A nanobody against an RNase H type-1 domain-containing protein

The binder, a nanobody, covers a largely helical patch of an RNase H type-1 domain-containing protein, where alanine, methionine, isoleucine and proline lie between lysines. Every structure here, and every gain, loss or tie in binding, is computed rather than measured.

Target sequence: MKRVQLYTDGAARGNPGEAGIGILLYDENGATIDHYCEYIGTATNNVAEYRALVAGLRLAQKHQPCCVQVFMDSELLVKQMNGEYRVKNETLAEYFKTAKAMIPAFKEICFAHIPREKNSAADRLANKAIDEKIIL

Starting nanobody: QVQLQESGGGLVQAGGSLRLSCAASGTIFSEKSLGWYRQAPGKEREFVATITPERITVYADSVKGRFTISRDNAKNTVYLQMNSLKPEDTAVYYCAVVSWGRLRKFYWGQGTQVTVSS

Modelled complex:
């Protein structure tokens, strides 16, 4: 069974501010197997993080069948995806529902929080997308 | 005790259509995510489609555009409309109820055979 590691990051320059998303997908040996970034216009920090998660899960679905370990530097999103926190904000709730809908596609999926410094590659892609206004 | 019963499988020629149904007892479908999975001989069970209580749908790339999942909460039933069938769609099809409590848990039906002849 293929095991992949998915790193997602949403960056916003202001809350709200100009925002981008960065996604990296690695195999279990740490080799890069896919990546994605996108300028998403003006968004809050949490909206950018959720958009990164949704885009990341869509990217991972292209590599099915797989088990996915998701790493995010947003403790809030990790706790919401693990069912520890409720999503009360209506805008975030729609992204949350979309992300949750994708979970059954994967044989296994886990969400873990990581420190910001361990998410630097995804952060660089998100910032590249803002700097270059990458729209796909 | 959750019990799931699939029906609607059979033999069909390539290009044809089938509609699968899955009725449940012992659970309330209206609050659960429902799915269809399939297993061909000698292969792992693979994801086909899922539908949430909010009717958000997700499909495997191999079936997107040909298969449609739907739910009838009043009848506690989930459906899979399969169009433009290909020999590669030959498998046992399972419905599933997905529970997301402290642990992700799948409740599976017994399966229904779909055979697509060329």
């Amino acid at each position: 069974m293929k095991r992949v590691q998915l790193y997602t990051d949403g960056a916003a320059r202001g809350n709200p501010g100009e925002a981008g998303i960065g996604i990296l997908l690695y195999d279990e040996n740490g080799a890069t197997i896919d990546h994605y970034c996108e300028y998403i216009g003006t968004a809050t920090n949490n909206v950018a993080e959720y958009r990164a998660l949704v885009a990341g899960l869509r990217l991972a679905q292209k590599h099915q069948p797989c088990c996915v370990q998701v790493f995010m530097d947003s403790e809030l999103l990790v706790k919401q995806m693990n069912g520890e926190y409720r999503v009360k904000n209506e805008t975030l709730a729609e992204y949350f529902k979309t992300a949750k809908a994708m979970i059954p596609a994967f044989k296994e999926i886990c969400f873990a929080h990581i420190p910001r410094e361990k998410n630097s590659a995804a952060d660089r892609l998100a910032n590249k997308a803002i700097d270059e206004k990458i729209i796909l | 005790q959750v019990q799931l019963q699939e029906s609607g499988g059979g033999l069909v020629q390539a290009g044809g259509s089938l509609r699968l149904s899955c009725a449940a007892s012992g659970t309330i479908f209206s609050e659960k995510s429902l799915g269809w999975y399939r297993q061909a001989p000698g292969k792992e069970r693979e994801f086909v489609a899922t539908i949430t209580p909010e009717r958000i749908t997700v499909y495997a790339d191999s079936v997107k555009g040909r298969f449609t999942i739907s739910r009838d909460n009043a009848k506690n039933t989930v459906y899979l409309q399969m169009n433009s069938l290909k020999p590669e769609d030959t498998a046992v099809y399972y419905c599933a109820v997905v529970s997301w409590g402290r642990l992700r848990k799948f409740y599976w039906g017994q399966g229904t055979q779909v055979t697509v002849s060329s």

Numbering runs sequentially along each chain and follows no antibody scheme. At the start, binder Phe47, Thr50, Val98 and Trp100 surround target Pro104, whose backbone accepts a hydrogen bond from binder Tyr37. The nanobody's CDR2 loop lies along target Lys97, Ala101 and Met102, and its framework Glu44 forms a salt bridge with target Lys107.

Relative to the starting design, Ile28 to Asp is predicted to bind about the same. Neither side chain at this CDR1 position keeps a contact with the target, which may be why the new charge matters so little. The starting design remains the current lead.

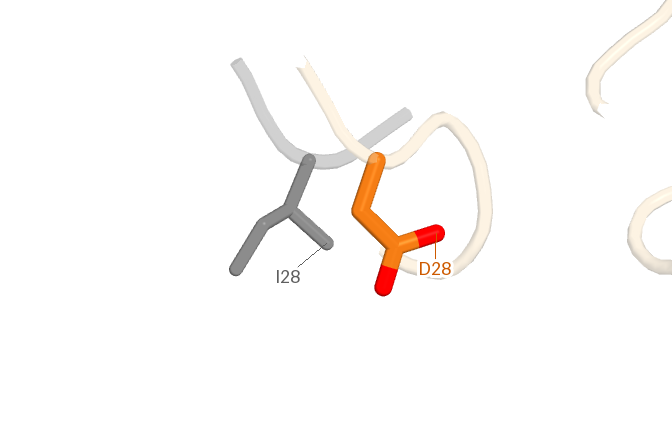
Ile28 to Asp, with the old side chain gray and the new one orange; target residues, blue in close-ups, are too distant to appear here. In every panel, a dashed line is a polar contact in that particular model; the discussion ignores those that don't recur across predictions.

Once Thr52 to Asn and Ile56 to Leu are made, the binder is expected to grip far more loosely than the current lead. In CDR2, Thr52 rests on target Ala101 while Ile56 spans target Lys97 and Ala101. The mutant has no reliable placement on the target. Both changes move a side-chain branch outward and may spoil the fit against the helix, but their effects cannot be separated.

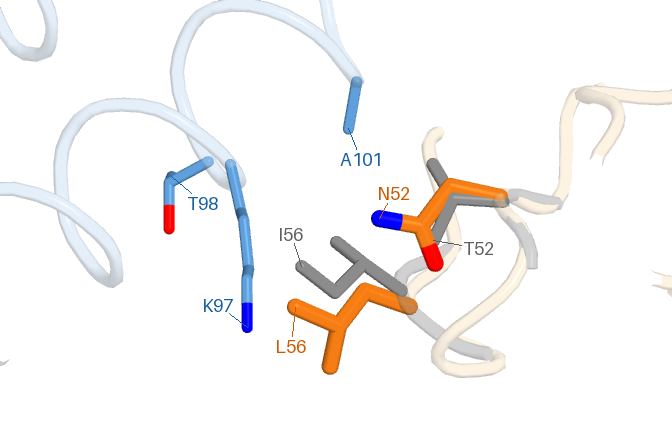
Thr52 to Asn and Ile56 to Leu, overlaid on the earlier pose beside target Lys97, Thr98 and Ala101.

The mutant with Thr50 to Pro and Tyr59 to Asn shows sharply reduced predicted binding. In the lead, Thr50 touches target Pro104 and the backbone of Tyr59 hydrogen-bonds to target Gln61; the mutant's position is uncertain. Proline lacks a backbone NH and could distort CDR2, although either change may be responsible.

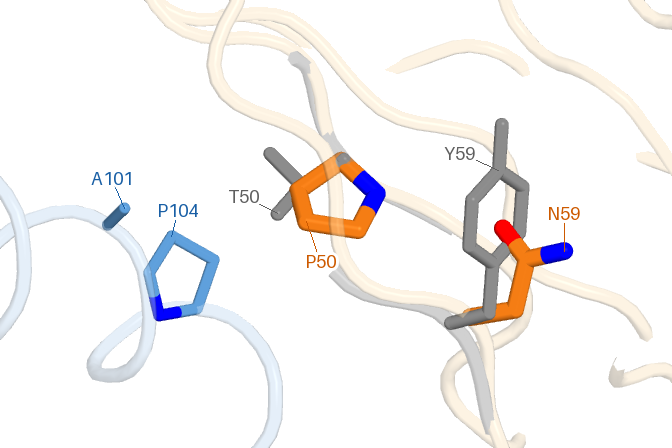
Thr50 to Pro and Tyr59 to Asn, overlaid on the earlier pose with target Ala101 and Pro104.

With Glu54 to Trp, binding drops steeply, per the model. Glu54 in CDR2 lies against target Lys97, and the mutant finds no convincing pose. A carboxylate plausibly suits this positively charged neighbor better than a bulky indole does, even without a salt bridge.

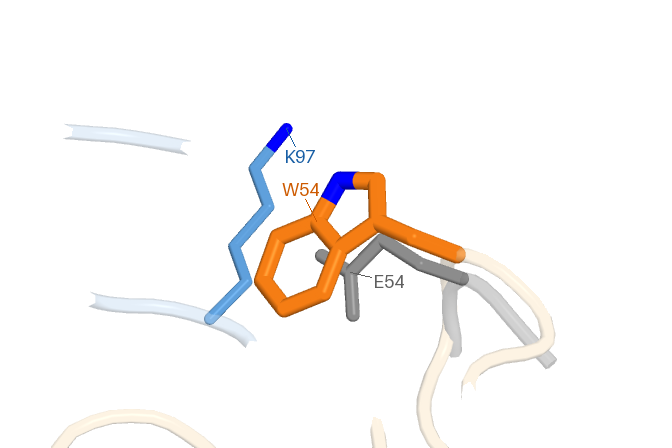
Glu54 to Trp beside target Lys97.

The binder bearing Thr50 to Phe is predicted to stick far worse than the current lead. The threonine's contact with target Pro104 gives way to a poorly defined complex. There is probably too little room here for an aromatic ring.

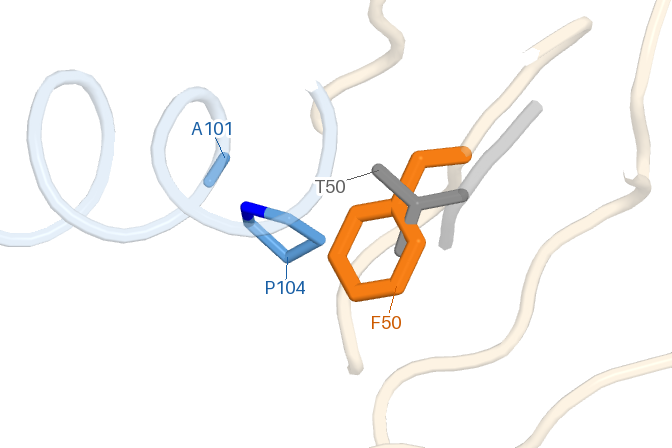
Thr50 to Phe near target Ala101 and Pro104.

From what the model says, Thr50 to Lys with Arg104 to Thr likely diminishes binding greatly. Binder Arg104, in CDR3, leans on target Ile103 and hydrogen-bonds to the backbone of target Phe106 and Lys107. Threonine would struggle to reach that far, and lysine would bring length and charge up against target Pro104. With no dependable pose, both remain possible causes.

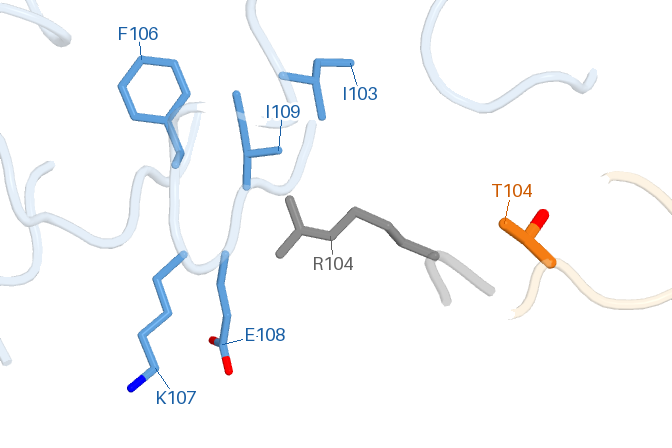
Arg104 to Thr, overlaid on the earlier pose near target Ile103, Phe106, Lys107 and Ile109.

Relative to the current lead, Thr50 to Met is computed to bind far worse, and its contacts cannot be assigned. Methionine is flexible and nonpolar, yet it does no better than phenylalanine at replacing threonine against target Pro104. This suggests a limit on size.

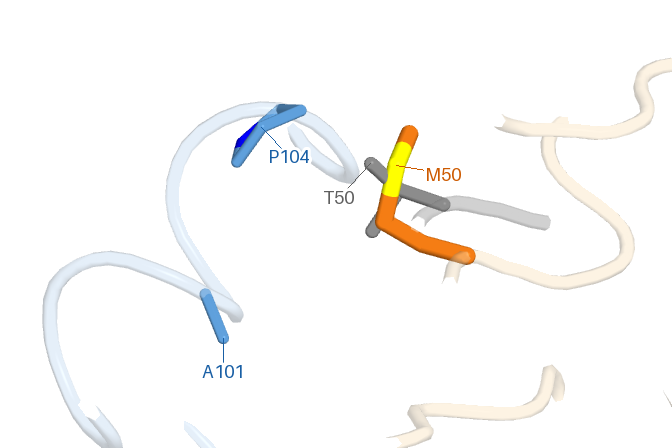
Thr50 to Met near target Ala101 and Pro104.

Once Glu54 to Trp and Val58 to Leu are made, the modelled grip is far looser than the current lead's. Val58 sits on target Ala101 and Met102 in the lead, while the mutant has no settled placement. Trp54 alone already gives a large loss, so little can be learned about Leu58.

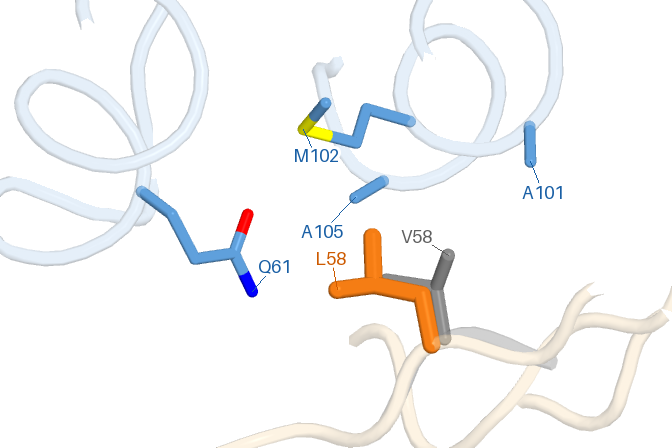
Val58 to Leu among target Gln61, Ala101, Met102 and Ala105.

The Thr52 to Arg mutant shows greatly reduced binding in the prediction, with no trustworthy pose. Thr52 meets target Ala101, whose side chain is only a methyl group. The helix backbone is therefore close, and arginine probably crowds it.

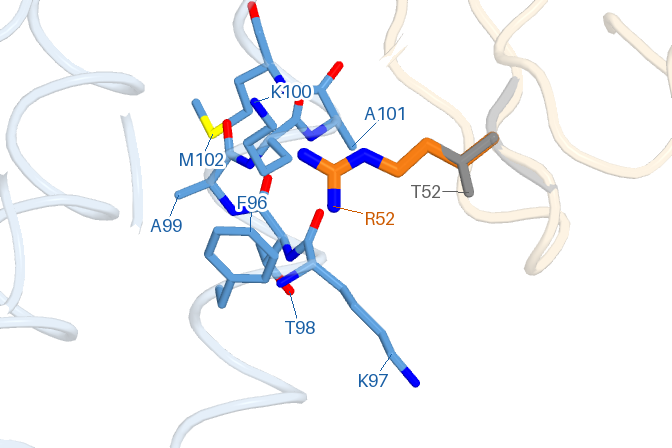
Thr52 to Arg, overlaid on the earlier pose against target Phe96 through Met102.

With Val98 to Phe, binding rises, per the model. Both side chains at this CDR3 position contact target Pro104, but the aromatic ring likely covers more of it, since proline stacks well on aromatic faces. This mutant becomes the current lead.

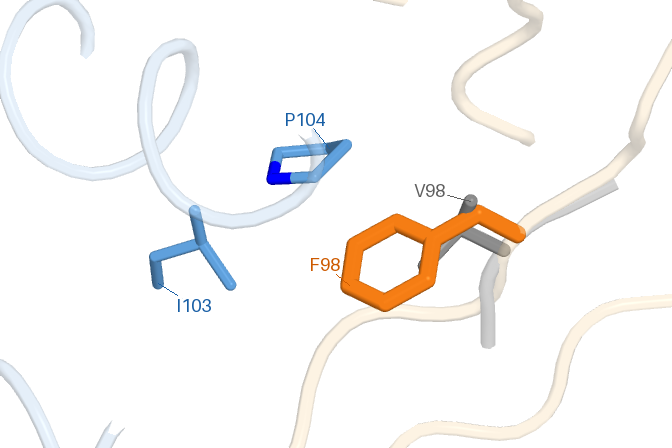
Val98 to Phe beside target Ile103 and Pro104.

The binder bearing Thr52 to Ser is predicted to stick far better than the current lead. Threonine presses on target Ala101, whereas serine only grazes it. A lighter contact does not itself explain the gain, though removing a methyl group may let CDR2 sit more comfortably on the helix. Ser52 is carried forward with Phe98.

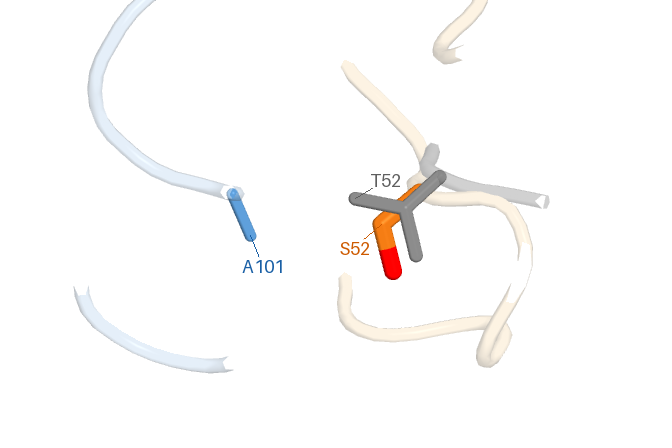
Thr52 to Ser beside target Ala101.

From what the model says, Ile56 to Asp likely weakens binding severely, leaving the pose unresolved. Isoleucine covers target Lys97 and Ala101. Aspartate might seem a good partner for lysine, but the result suggests that nonpolar contact with the lysine's carbon chain and the alanine matters more here.

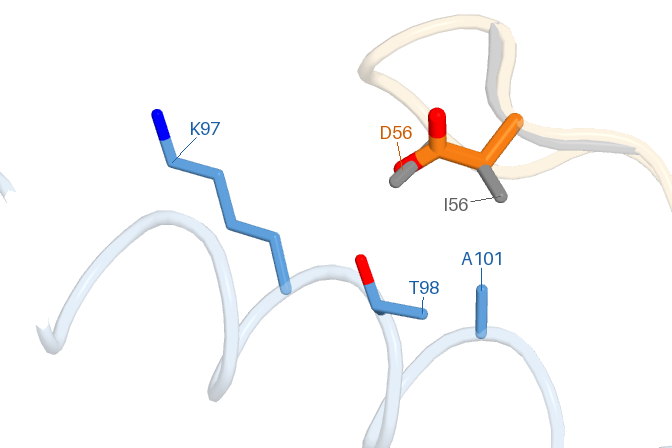
Ile56 to Asp, overlaid on the earlier pose with target Lys97, Thr98 and Ala101.

Relative to the current lead, Phe98 to Arg is expected to bind far worse. Phe98 now lies on both Ile103 and Pro104 of the target, and the mutant cannot be placed with confidence. Burying a charge against these nonpolar residues is probably costly.

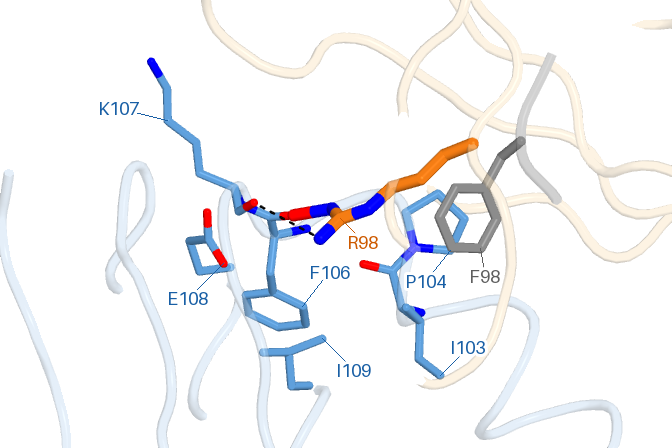
Phe98 to Arg near target Ile103, Pro104 and Phe106 through Ile109.

Once Tyr59 to Trp and Phe106 to Pro are made, the binder is predicted to grip more loosely than the current lead. Position 59 goes from brushing target Gln61 to hydrogen-bonding it through the binder backbone. However, binder Phe106's contact with target Pro104 disappears, and binder Phe98 loses target Ile103. The lost CDR3 packing may outweigh the hydrogen bond, though neither change is tested alone.

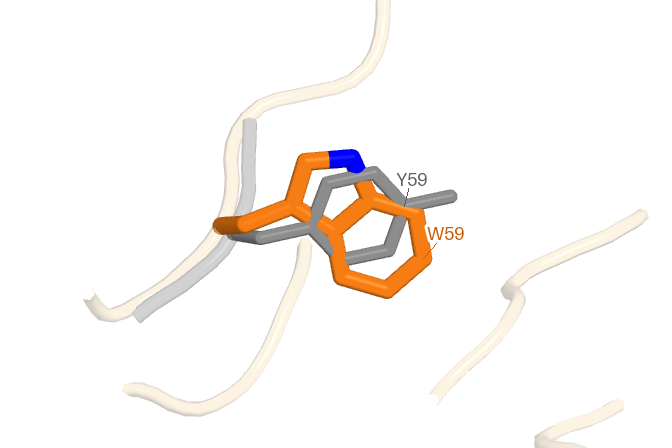
Tyr59 to Trp, with no target residue near enough to draw.

The mutant with Ser99 to Glu and Leu103 to Lys shows improved predicted binding. Neither CDR3 position holds a lasting target contact before or after. Elsewhere, binder Trp100 gains a hydrogen bond to the backbone of target Met81, and binder Thr50 and Arg104 regain their starting contacts with target Pro104 and Ile103, respectively. The pair may act indirectly through the shape of the loop. Both changes join the lead, and neither can be credited alone.

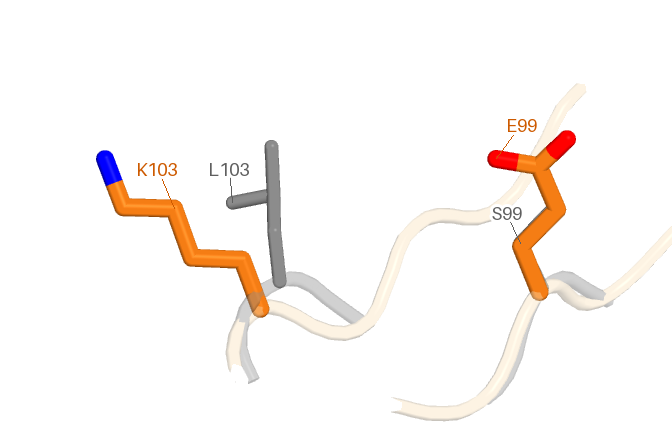
Ser99 to Glu and Leu103 to Lys, with no target residue near enough to draw.

With Ser52 to Lys, binding falls sharply, per the model. Ser52 sits against target Ala101 in the current lead, and the mutant lacks a credible pose. As with arginine, a long cationic side chain seems not to fit.

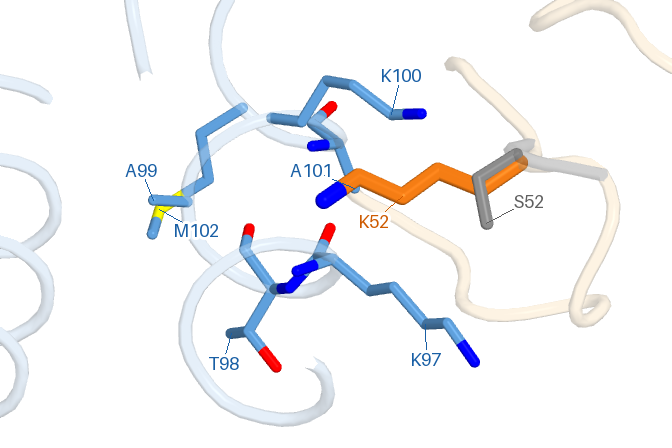
Ser52 to Lys, overlaid on the earlier pose against target Lys97 through Met102.

The binder bearing Phe106 to Leu is computed to stick worse than the current lead. Leucine does not keep the ring's contact with target Pro104. Binder Trp100 also loses its hydrogen bond to target Met81, and binder Arg104 slips off target Ile103, so the ring may both cover the proline and brace CDR3.

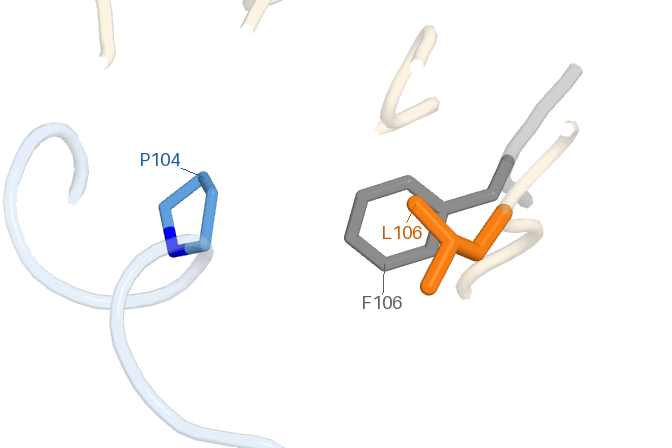
Binder Phe106 to Leu near target Pro104.

The best design overall carries Thr52 to Ser, Val98 to Phe, Ser99 to Glu and Leu103 to Lys. It is predicted to bind far better than the start, and its interface is modelled with confidence.

Final nanobody: QVQLQESGGGLVQAGGSLRLSCAASGTIFSEKSLGWYRQAPGKEREFVATISPERITVYADSVKGRFTISRDNAKNTVYLQMNSLKPEDTAVYYCAVFEWGRKRKFYWGQGTQVTVSS

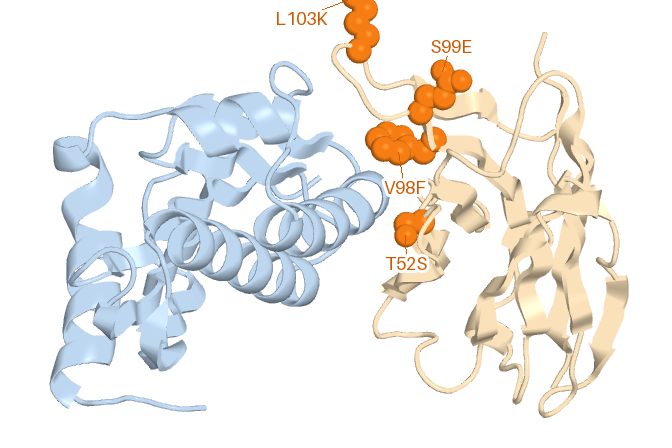
The final complex, with the target pale blue, the binder pale orange and side chains that differ from the start as orange spheres.

Against this target, the predictions favor a binder that encloses target Pro104, with aromatic rings at binder positions 98 and 106, a compact threonine at 50, and Tyr37 bonding to the proline's backbone. Along the helix they favor a small serine at 52 facing target Ala101, nonpolar Ile56 across target Lys97 and Ala101, and Glu54 beside that lysine. Binder Phe47 and Val58 add contacts with target Ala105 and Met102. In CDR3, Trp100 and Arg104 hydrogen-bond to the target backbone at Met81 and Ile109, while Glu99 and Lys103 together appear to help the loop indirectly. The predictions argue against larger side chains at binder positions 50 and 52, tryptophan at 54, aspartate at 56, arginine at 98, and giving up the aromatic ring at 106.